User: A phenylalanine sits on a strand of my target, with an isoleucine and a methionine nearby and acidic residues around them. The protein is a DUF4468 domain-containing protein from Flavobacterium, and I have a 63-residue minibinder against it.

Target: MRIVLFCFFFFSLFTFSQEKKVVDLLNKQLMKEIKKFSDEDSLKIIQPFHVDESKKLVLEVEKYNSYSEQWEVIKAEVPLDKISGFIRDINVIFETEYNDVSETITTYNEKRELLTTNTRNTNMFFTQISKENNIKSFRNAVLKAFKRAGFSINSEFWAN

Starting binder: MEILKGIDDHYRQLTPEEVREVLAEHPEAAEAFRENINKVYAYEDKEGNVYLFSRGKHYVVKR

Backbone model:
Amino acid sequence: MRIVLFCFFFFSLFTFSQEKKVVDLLNKQLMKEIKKFSDEDSLKIIQPFHVDESKKLVLEVEKYNSYSEQWEVIKAEVPLDKISGFIRDINVIFETEYNDVSETITTYNEKRELLTTNTRNTNMFFTQISKENNIKSFRNAVLKAFKRAGFSINSEFWAN
Amino acid sequence: MEILKGIDDHYRQLTPEEVREVLAEHPEAAEAFRENINKVYAYEDKEGNVYLFSRGKHYVVKR
Repeated sequence: MRIVLFCFFFFSLFTFSQEKKVVDLLNKQLMKEIKKFSDEDSLKIIQPFHVDESKKLVLEVEKYNSYSEQWEVIKAEVPLDKISGFIRDINVIFETEYNDVSETITTYNEKRELLTTNTRNTNMFFTQISKENNIKSFRNAVLKAFKRAGFSINSEFWAN
Repeated sequence: MEILKGIDDHYRQLTPEEVREVLAEHPEAAEAFRENINKVYAYEDKEGNVYLFSRGKHYVVKR
């Protein structure tokens, strides 16, 4: 009885450590991209990649939208077990199949006054990684960490 | 796709609802993305061109 409980406990620690590895890979790449393309990019991290108590991957960023001349705070959340794909087109994207990504966008005017806040469900979690080319080693490391964490995801398209 | 590199920094990304509206108004674009219709994202420039993307496919329409 107690040996079975210890095995379950160690398995849970192993899966937790692999989830942390996914998070660390994502944060490292995002920070590298922000730093490399710094000062001309309005992107600021409010909450870095993390897994919350409900096992959702979360990212929150602030961007200046030069088109609308507004600040946008974008919070994206996706349950880890609902992620089916990890692809790159222009953006590096986690895909889902049943609109499992919750995206909350809050806009502020130039005086930092709240204008709107809206939540929507979609199939694309945008990681904000979109500028660095030839990051296939990053792709492969993330896929490996997801598999080790016990999640089955694919990567059916990757623009280099 | 090289011509659209960096577009996410300089154009407005459409909301999912706006993407659905554009696809409803442009059946030719909807047909182009038929197999991945729920995984289309898009950007708009100041001239009213909408650049639609999904999994390496792209299509341009005038909004």

How do they fit together?

Advisor: Every structure and binding outcome here is computed, not measured. Binder Y41 lies against that phenylalanine, target F126, along with D89, I93 and M124. Binder K39 and R55 pair with target glutamates, while binder R12 and K46 rest on target Y67. This design is the running best to begin with.

User: Are the binder swaps R12L and K39E predicted to strengthen or weaken binding?

Advisor: They are predicted to weaken it greatly, leaving no reliable pose. In the starting binder's loops, R12 lies against target Y67, while K39 touches target E95 and forms a salt bridge with E97. A glutamate facing those acids may be repelled, though this design cannot separate the swaps.

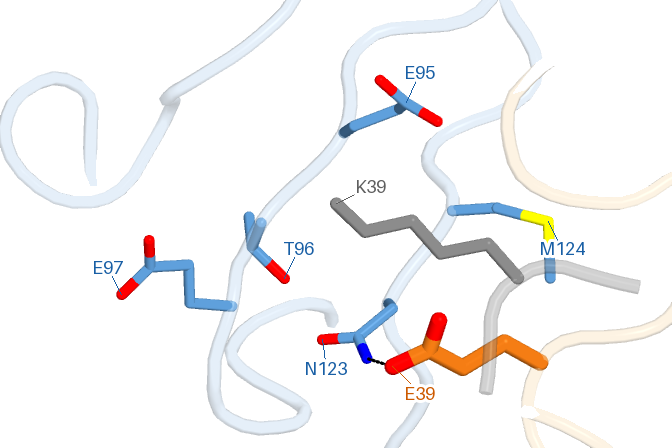
K39E near target E95 and E97, with the old side chain gray, the new one orange and target residues blue. Only one of the repeated predictions is pictured each time, with dashes for its possible hydrogen bonds; the description keeps to bonds found in a majority of the models.

User: What do Y41I and Y43F do to binding?

Advisor: They sharply weaken predicted binding. On the binder's first strand, Y41 hydrogen-bonds to target D89 and the I90 backbone, and Y43 to target N91. Neither replacement has a hydroxyl, and those bonds vanish. Isoleucine keeps target M124 and F126 but no longer reaches D89 or I93, so lost packing probably matters too.

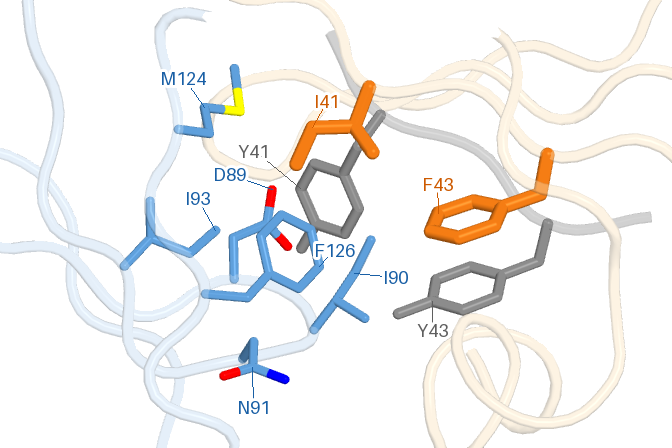
Y41I and Y43F with target D89, N91, M124 and F126.

User: Would V40W and D45M disrupt binding?

Advisor: Yes, severe disruption is predicted, with no dependable placement of the binder. Its V40, in a loop, only grazes target M124, and its D45, on the first strand, only grazes target Y67. Such faint contacts don't explain the result.

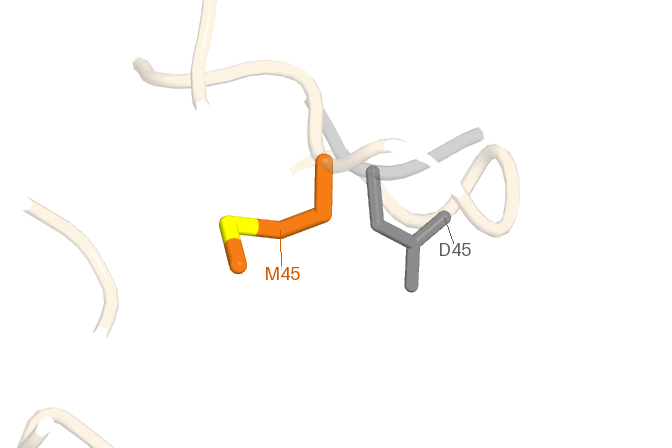
D45M, with no target residue close enough to draw.

User: Would you expect D8Q and V40F to destabilise the complex?

Advisor: Yes, the complex is predicted to be less stable. In the binder's early loop, Q8 keeps the aspartate's hydrogen bond to target S130 and adds packing there. F40, like valine, hardly meets target M124. Nothing in these contacts accounts for the decline.

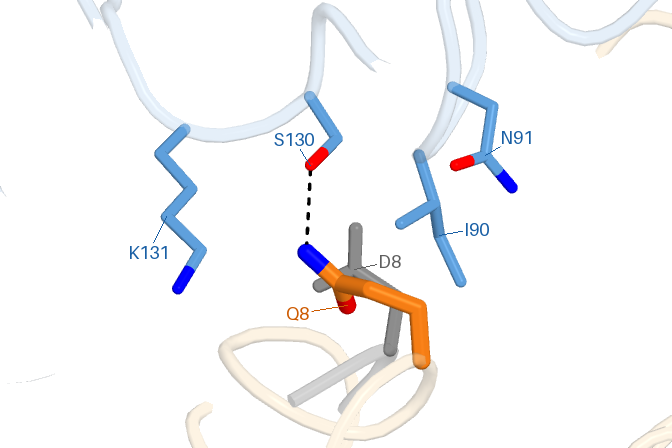
D8Q beside target S130 and K131.

User: Say what D9S and R12L do to the interaction.

Advisor: They tighten it in the prediction, making this the running best. Binder D9 has a salt bridge with target K131 but sits near the like charge of target D41. Serine gives up both, and the loop hydrogen-bonds to target S66, including backbone to backbone. L12 still rests on target Y67. Less repulsion and a better-seated loop may explain the gain. Since R12L is tolerated here, K39E becomes the likelier cause of the earlier collapse.

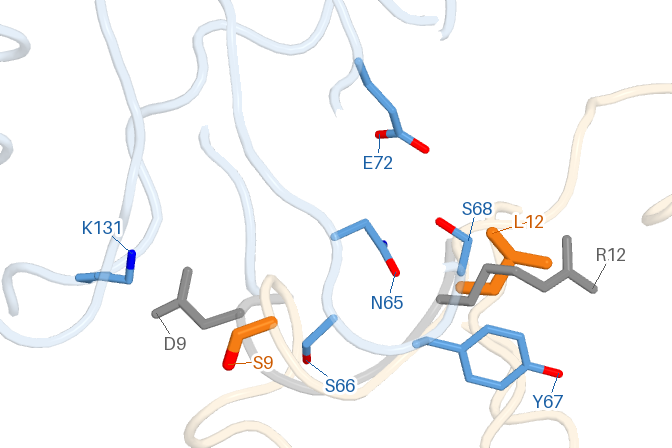
D9S and R12L with target S66, Y67 and K131.

User: On that new running best, are Y43M and R55S predicted to strengthen or weaken binding?

Advisor: They are predicted to weaken it considerably. Binder R55 reaches from a loop to form salt bridges with target E95 and E156, which short, neutral serine cannot do. Methionine also lacks Y43's hydrogen bond to target N91. Either loss could be responsible.

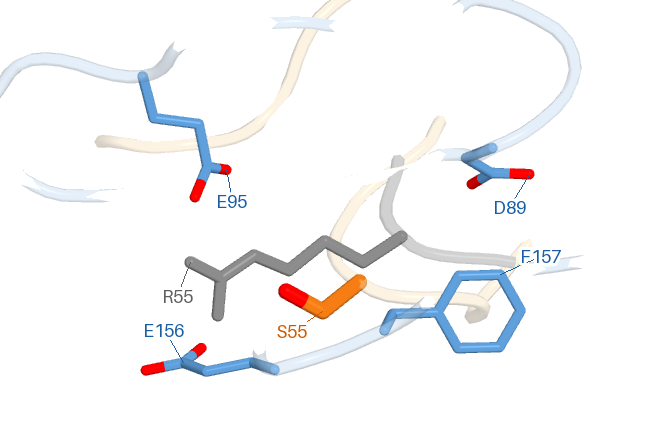
R55S with target D89, E95, E156 and F157.

User: What do Y41P and S54E do to binding?

Advisor: Predicted binding falls steeply, and no trustworthy pose emerges. Proline removes the binder ring that covers target I93, M124 and F126, and it fits poorly in strands. Binder S54, on the second strand, skims target D89, where glutamate could add repulsion.

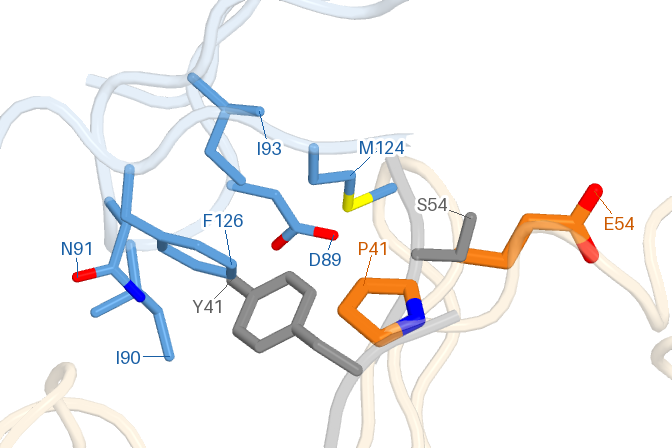
Y41P and S54E with target D89, I93, M124 and F126.

User: Would L12D and E44K disrupt binding?

Advisor: No, predicted binding looks about the same, and the running best stays. Binder D12 keeps leucine's contact with target Y67 and gains a hydrogen bond to N65, perhaps offset by the like charge of target E72. Binder strand position 44 only brushes Y67 with either charge.

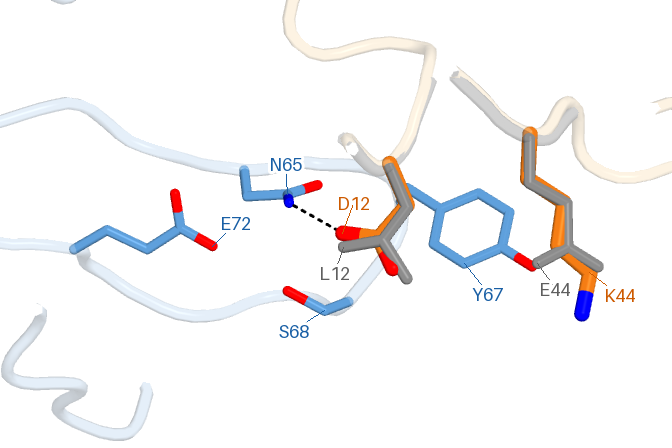
L12D and E44K near target N65, Y67 and E72.

User: Would you expect P16Y and Y41M to destabilise the complex?

Advisor: Yes, it is likely to be strongly destabilised. Binder M41 covers much of the tyrosine's patch but loses target M124 and the hydrogen bond to the I90 backbone, suggesting that greasy bulk alone is insufficient. In the binder's first helix, position 16 also trades target R120 for T122, so the cause is not isolated.

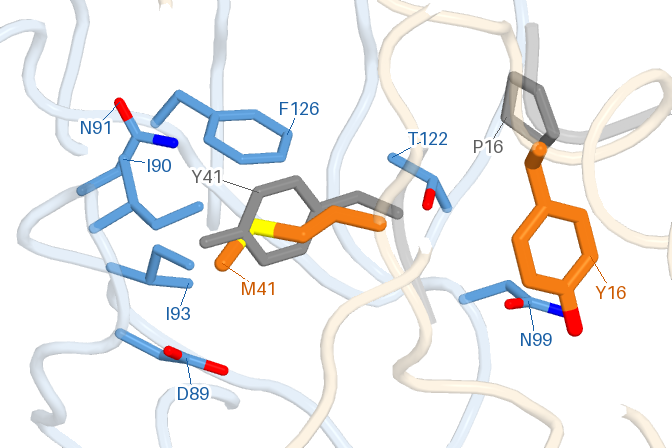
Y41M and P16Y with target I90, I93, T122 and F126.

User: Say what P16F and Y43L do to the interaction.

Advisor: They loosen the modelled interaction a great deal. Binder P16 lies against target R120, whereas phenylalanine merely skirts target N99 and N121. Binder L43 loses the hydrogen bond to target N91 and finds no steady partner. As with phenylalanine and methionine at 43, the missing hydroxyl may matter.

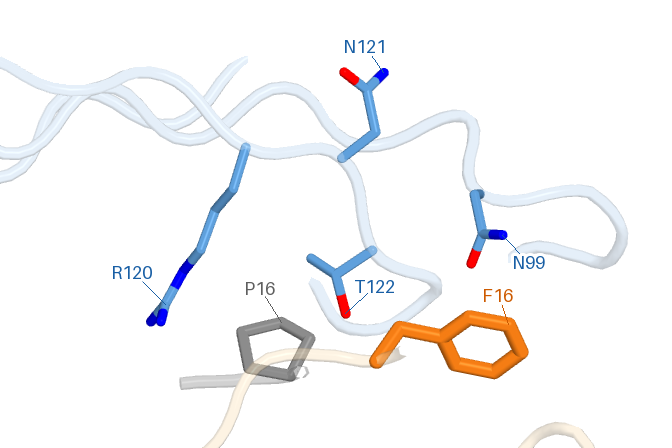
P16F near target N99, R120 and N121.

User: Are S9W and R55E predicted to strengthen or weaken binding?

Advisor: They are predicted to weaken it. Binder W9 leans on target K131, giving up the hydrogen bonds to S66. Binder E55 keeps its backbone bond to target D89, but the salt bridges go and its negative charge sits near target E95. Both changes plausibly contribute.

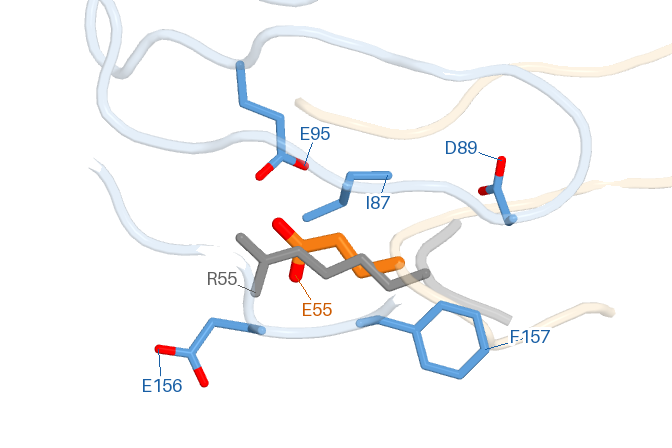
R55E with target D89, E95 and E156.

User: What do G6K and T15S do to binding?

Advisor: They strengthen predicted binding, and this design becomes the running best. Binder G6 has no steady target contact, whereas lysine reaches from the loop to form a salt bridge with target E40. Shrinking binder T15 to serine reduces its contact with target R120. The new charge pair is the likelier benefit, though neither swap appears alone.

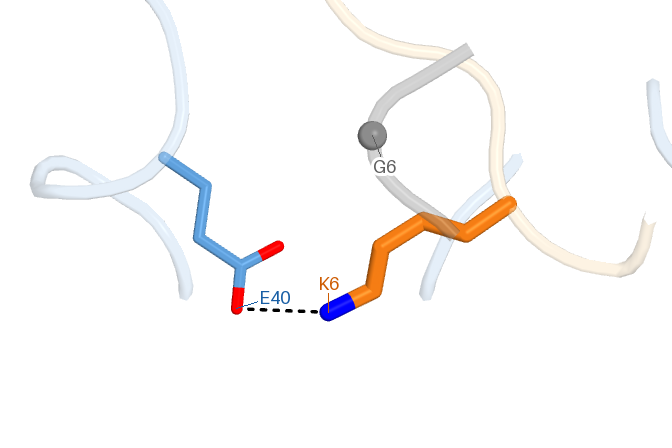
G6K and target E40, with the old binder laid onto the new pose.

User: With those carried forward, would K5Q and K39L disrupt binding?

Advisor: No, predicted binding holds about steady, so the running best is unchanged. Binder position 5 loses only a glancing touch on target I90. Binder L39 keeps the packing on target E95 without the salt bridge to E97. That bridge therefore seems dispensable, and the trouble with K39E may lie in adding a negative charge.

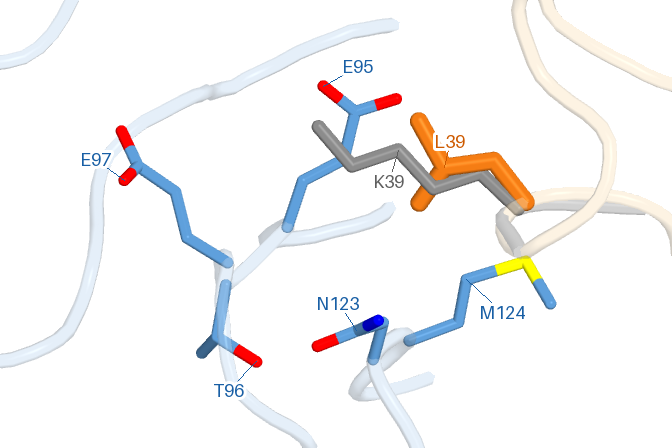
K39L beside target E95 and E97.

User: Would you expect L12F and R55Y to destabilise the complex?

Advisor: Yes, a large loss of stability is predicted. Binder Y55 lies against target I87, E95 and F157 and hydrogen-bonds to E95, but cannot replace arginine's salt bridges. Binder F12 adds packing on target N65, while nearby S9 loses its hydrogen bonds to target S66 and Y67. Extra aromatic contact apparently fails to repay these polar losses.

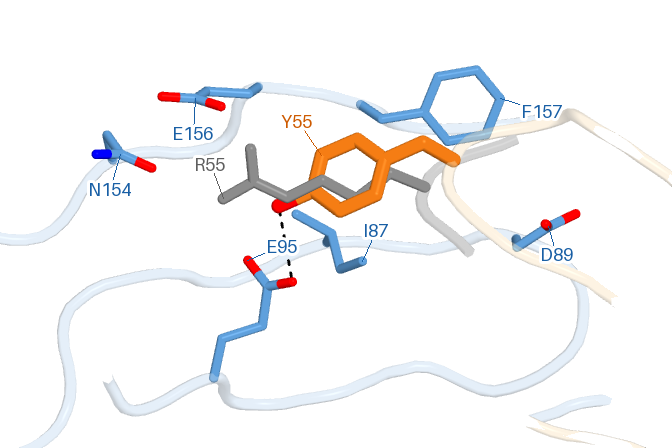
R55Y with target I87, E95, E156 and F157.

User: Say what S15W and Y41L do to the interaction.

Advisor: They are predicted to loosen it substantially. Binder L41 keeps target I93, M124 and F126 but loses the running best's hydrogen bonds to target D89 and N91. Binder Y43 also lets go of N91. Binder W15 gains packing along target N118 to R120, yet the design still suffers, again suggesting that position 41 needs its polar tip.

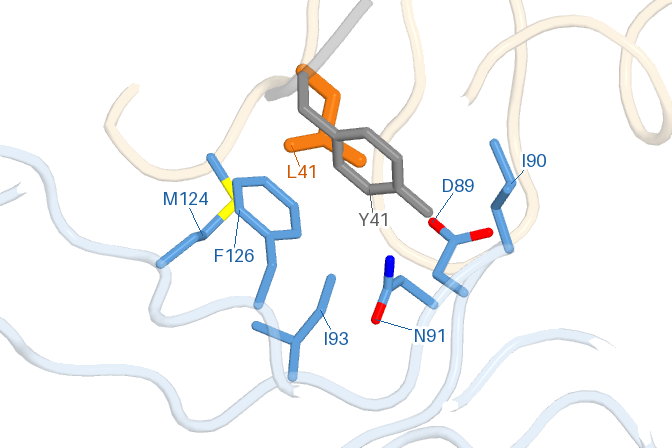
Y41L with target D89, N91, I93, M124 and F126.

User: Are S9K and K46E predicted to strengthen or weaken binding?

Advisor: They are predicted to weaken it. Binder S9 nestles against target N65 and hydrogen-bonds to S66 and Y67, whereas lysine makes no lasting contact. Binder K6 also loses its salt bridge to target E40. Loop position 46 stays on target Y67 as glutamate, so a disturbed early loop is the likelier explanation.

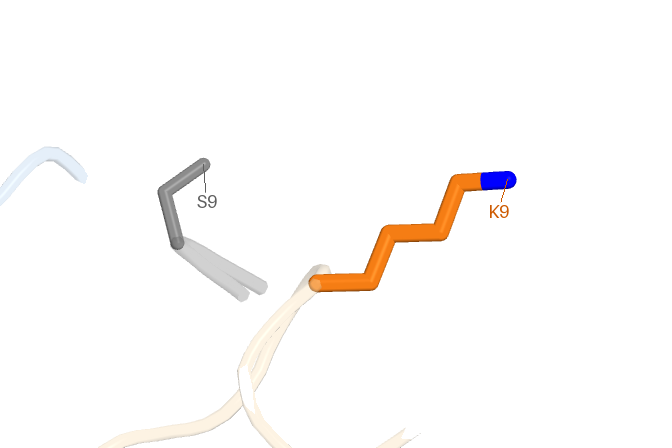
S9K, with the old binder laid onto the new pose and no target residue close enough to draw.

User: What do D45E and F53W do to binding?

Advisor: They weaken predicted binding markedly. Binder F53, on the second strand, rests on target I90, but tryptophan loses that contact and only grazes D89. Binder I7 also leaves I90, and K6 leaves target E40. Position 45 remains marginal to target Y67, so the larger ring may be unsettling the fit.

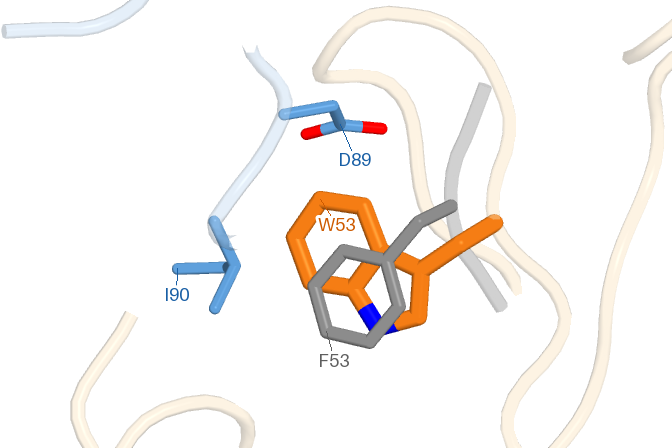
F53W beside target D89 and I90.

User: Would Y41I and H58A disrupt binding?

Advisor: Yes, the predicted disruption is large. Binder I41 again retains only target M124 and F126, losing D89, N91 and I93. Binder H58, on the third strand, gives up just a faint contact with target D89. Y41I is shared with an earlier, much weaker design, which makes it the main suspect.

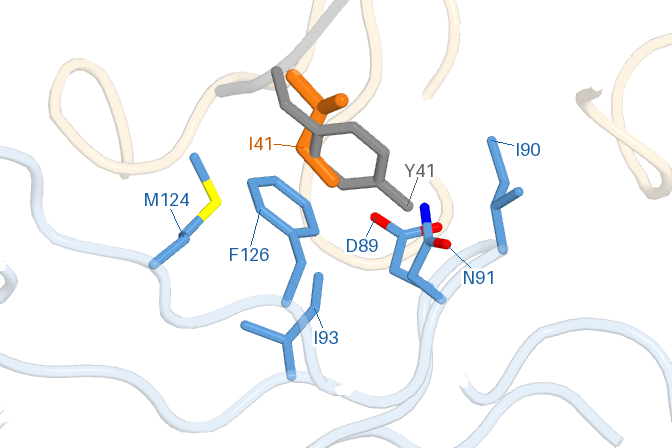
Y41I with target D89, N91, I93, M124 and F126.

User: Which design is best overall?

Advisor: The one carrying G6K, D9S, R12L and T15S. It is predicted to bind better than the start, with a confidently modelled interface.

Final binder: MEILKKIDSHYLQLSPEEVREVLAEHPEAAEAFRENINKVYAYEDKEGNVYLFSRGKHYVVKR

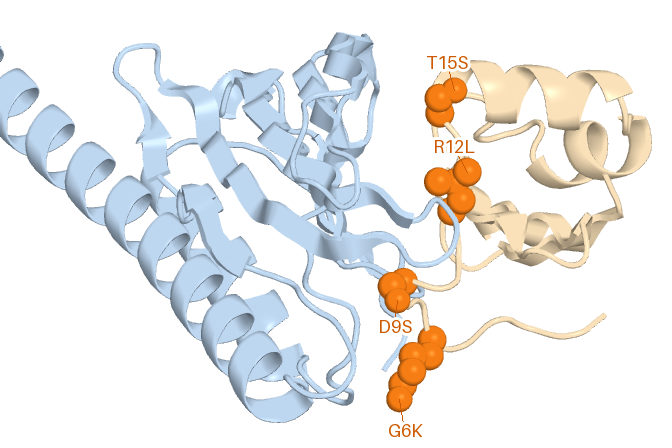
The final complex, with the target pale blue, the binder pale orange and side chains that differ from the start as orange spheres.

User: What does this target want from a binder?

Advisor: The predictions favor tyrosine at binder position 41, with its ring on target I93, M124 and F126 and hydrogen bonds to D89 and N91. They also favor Y43 bonding to target N91, arginine at 55 pairing with target E95 and E156, and F53 against target I90. In the early loop, they favor a small serine at 9 beside target S66 and Y67, and lysine at 6 reaching target E40.

Binder position 12 appears to accept leucine or aspartate, and 39 lysine or leucine. Avoid aliphatic replacements for the tyrosines, acids at 39 or 55, and loss of the positive charge at 55. Large side chains at 9, 16, 40 or 53 also accompany weaker predicted binding. Because the swaps come in pairs, each preference is an inference from the pattern across designs.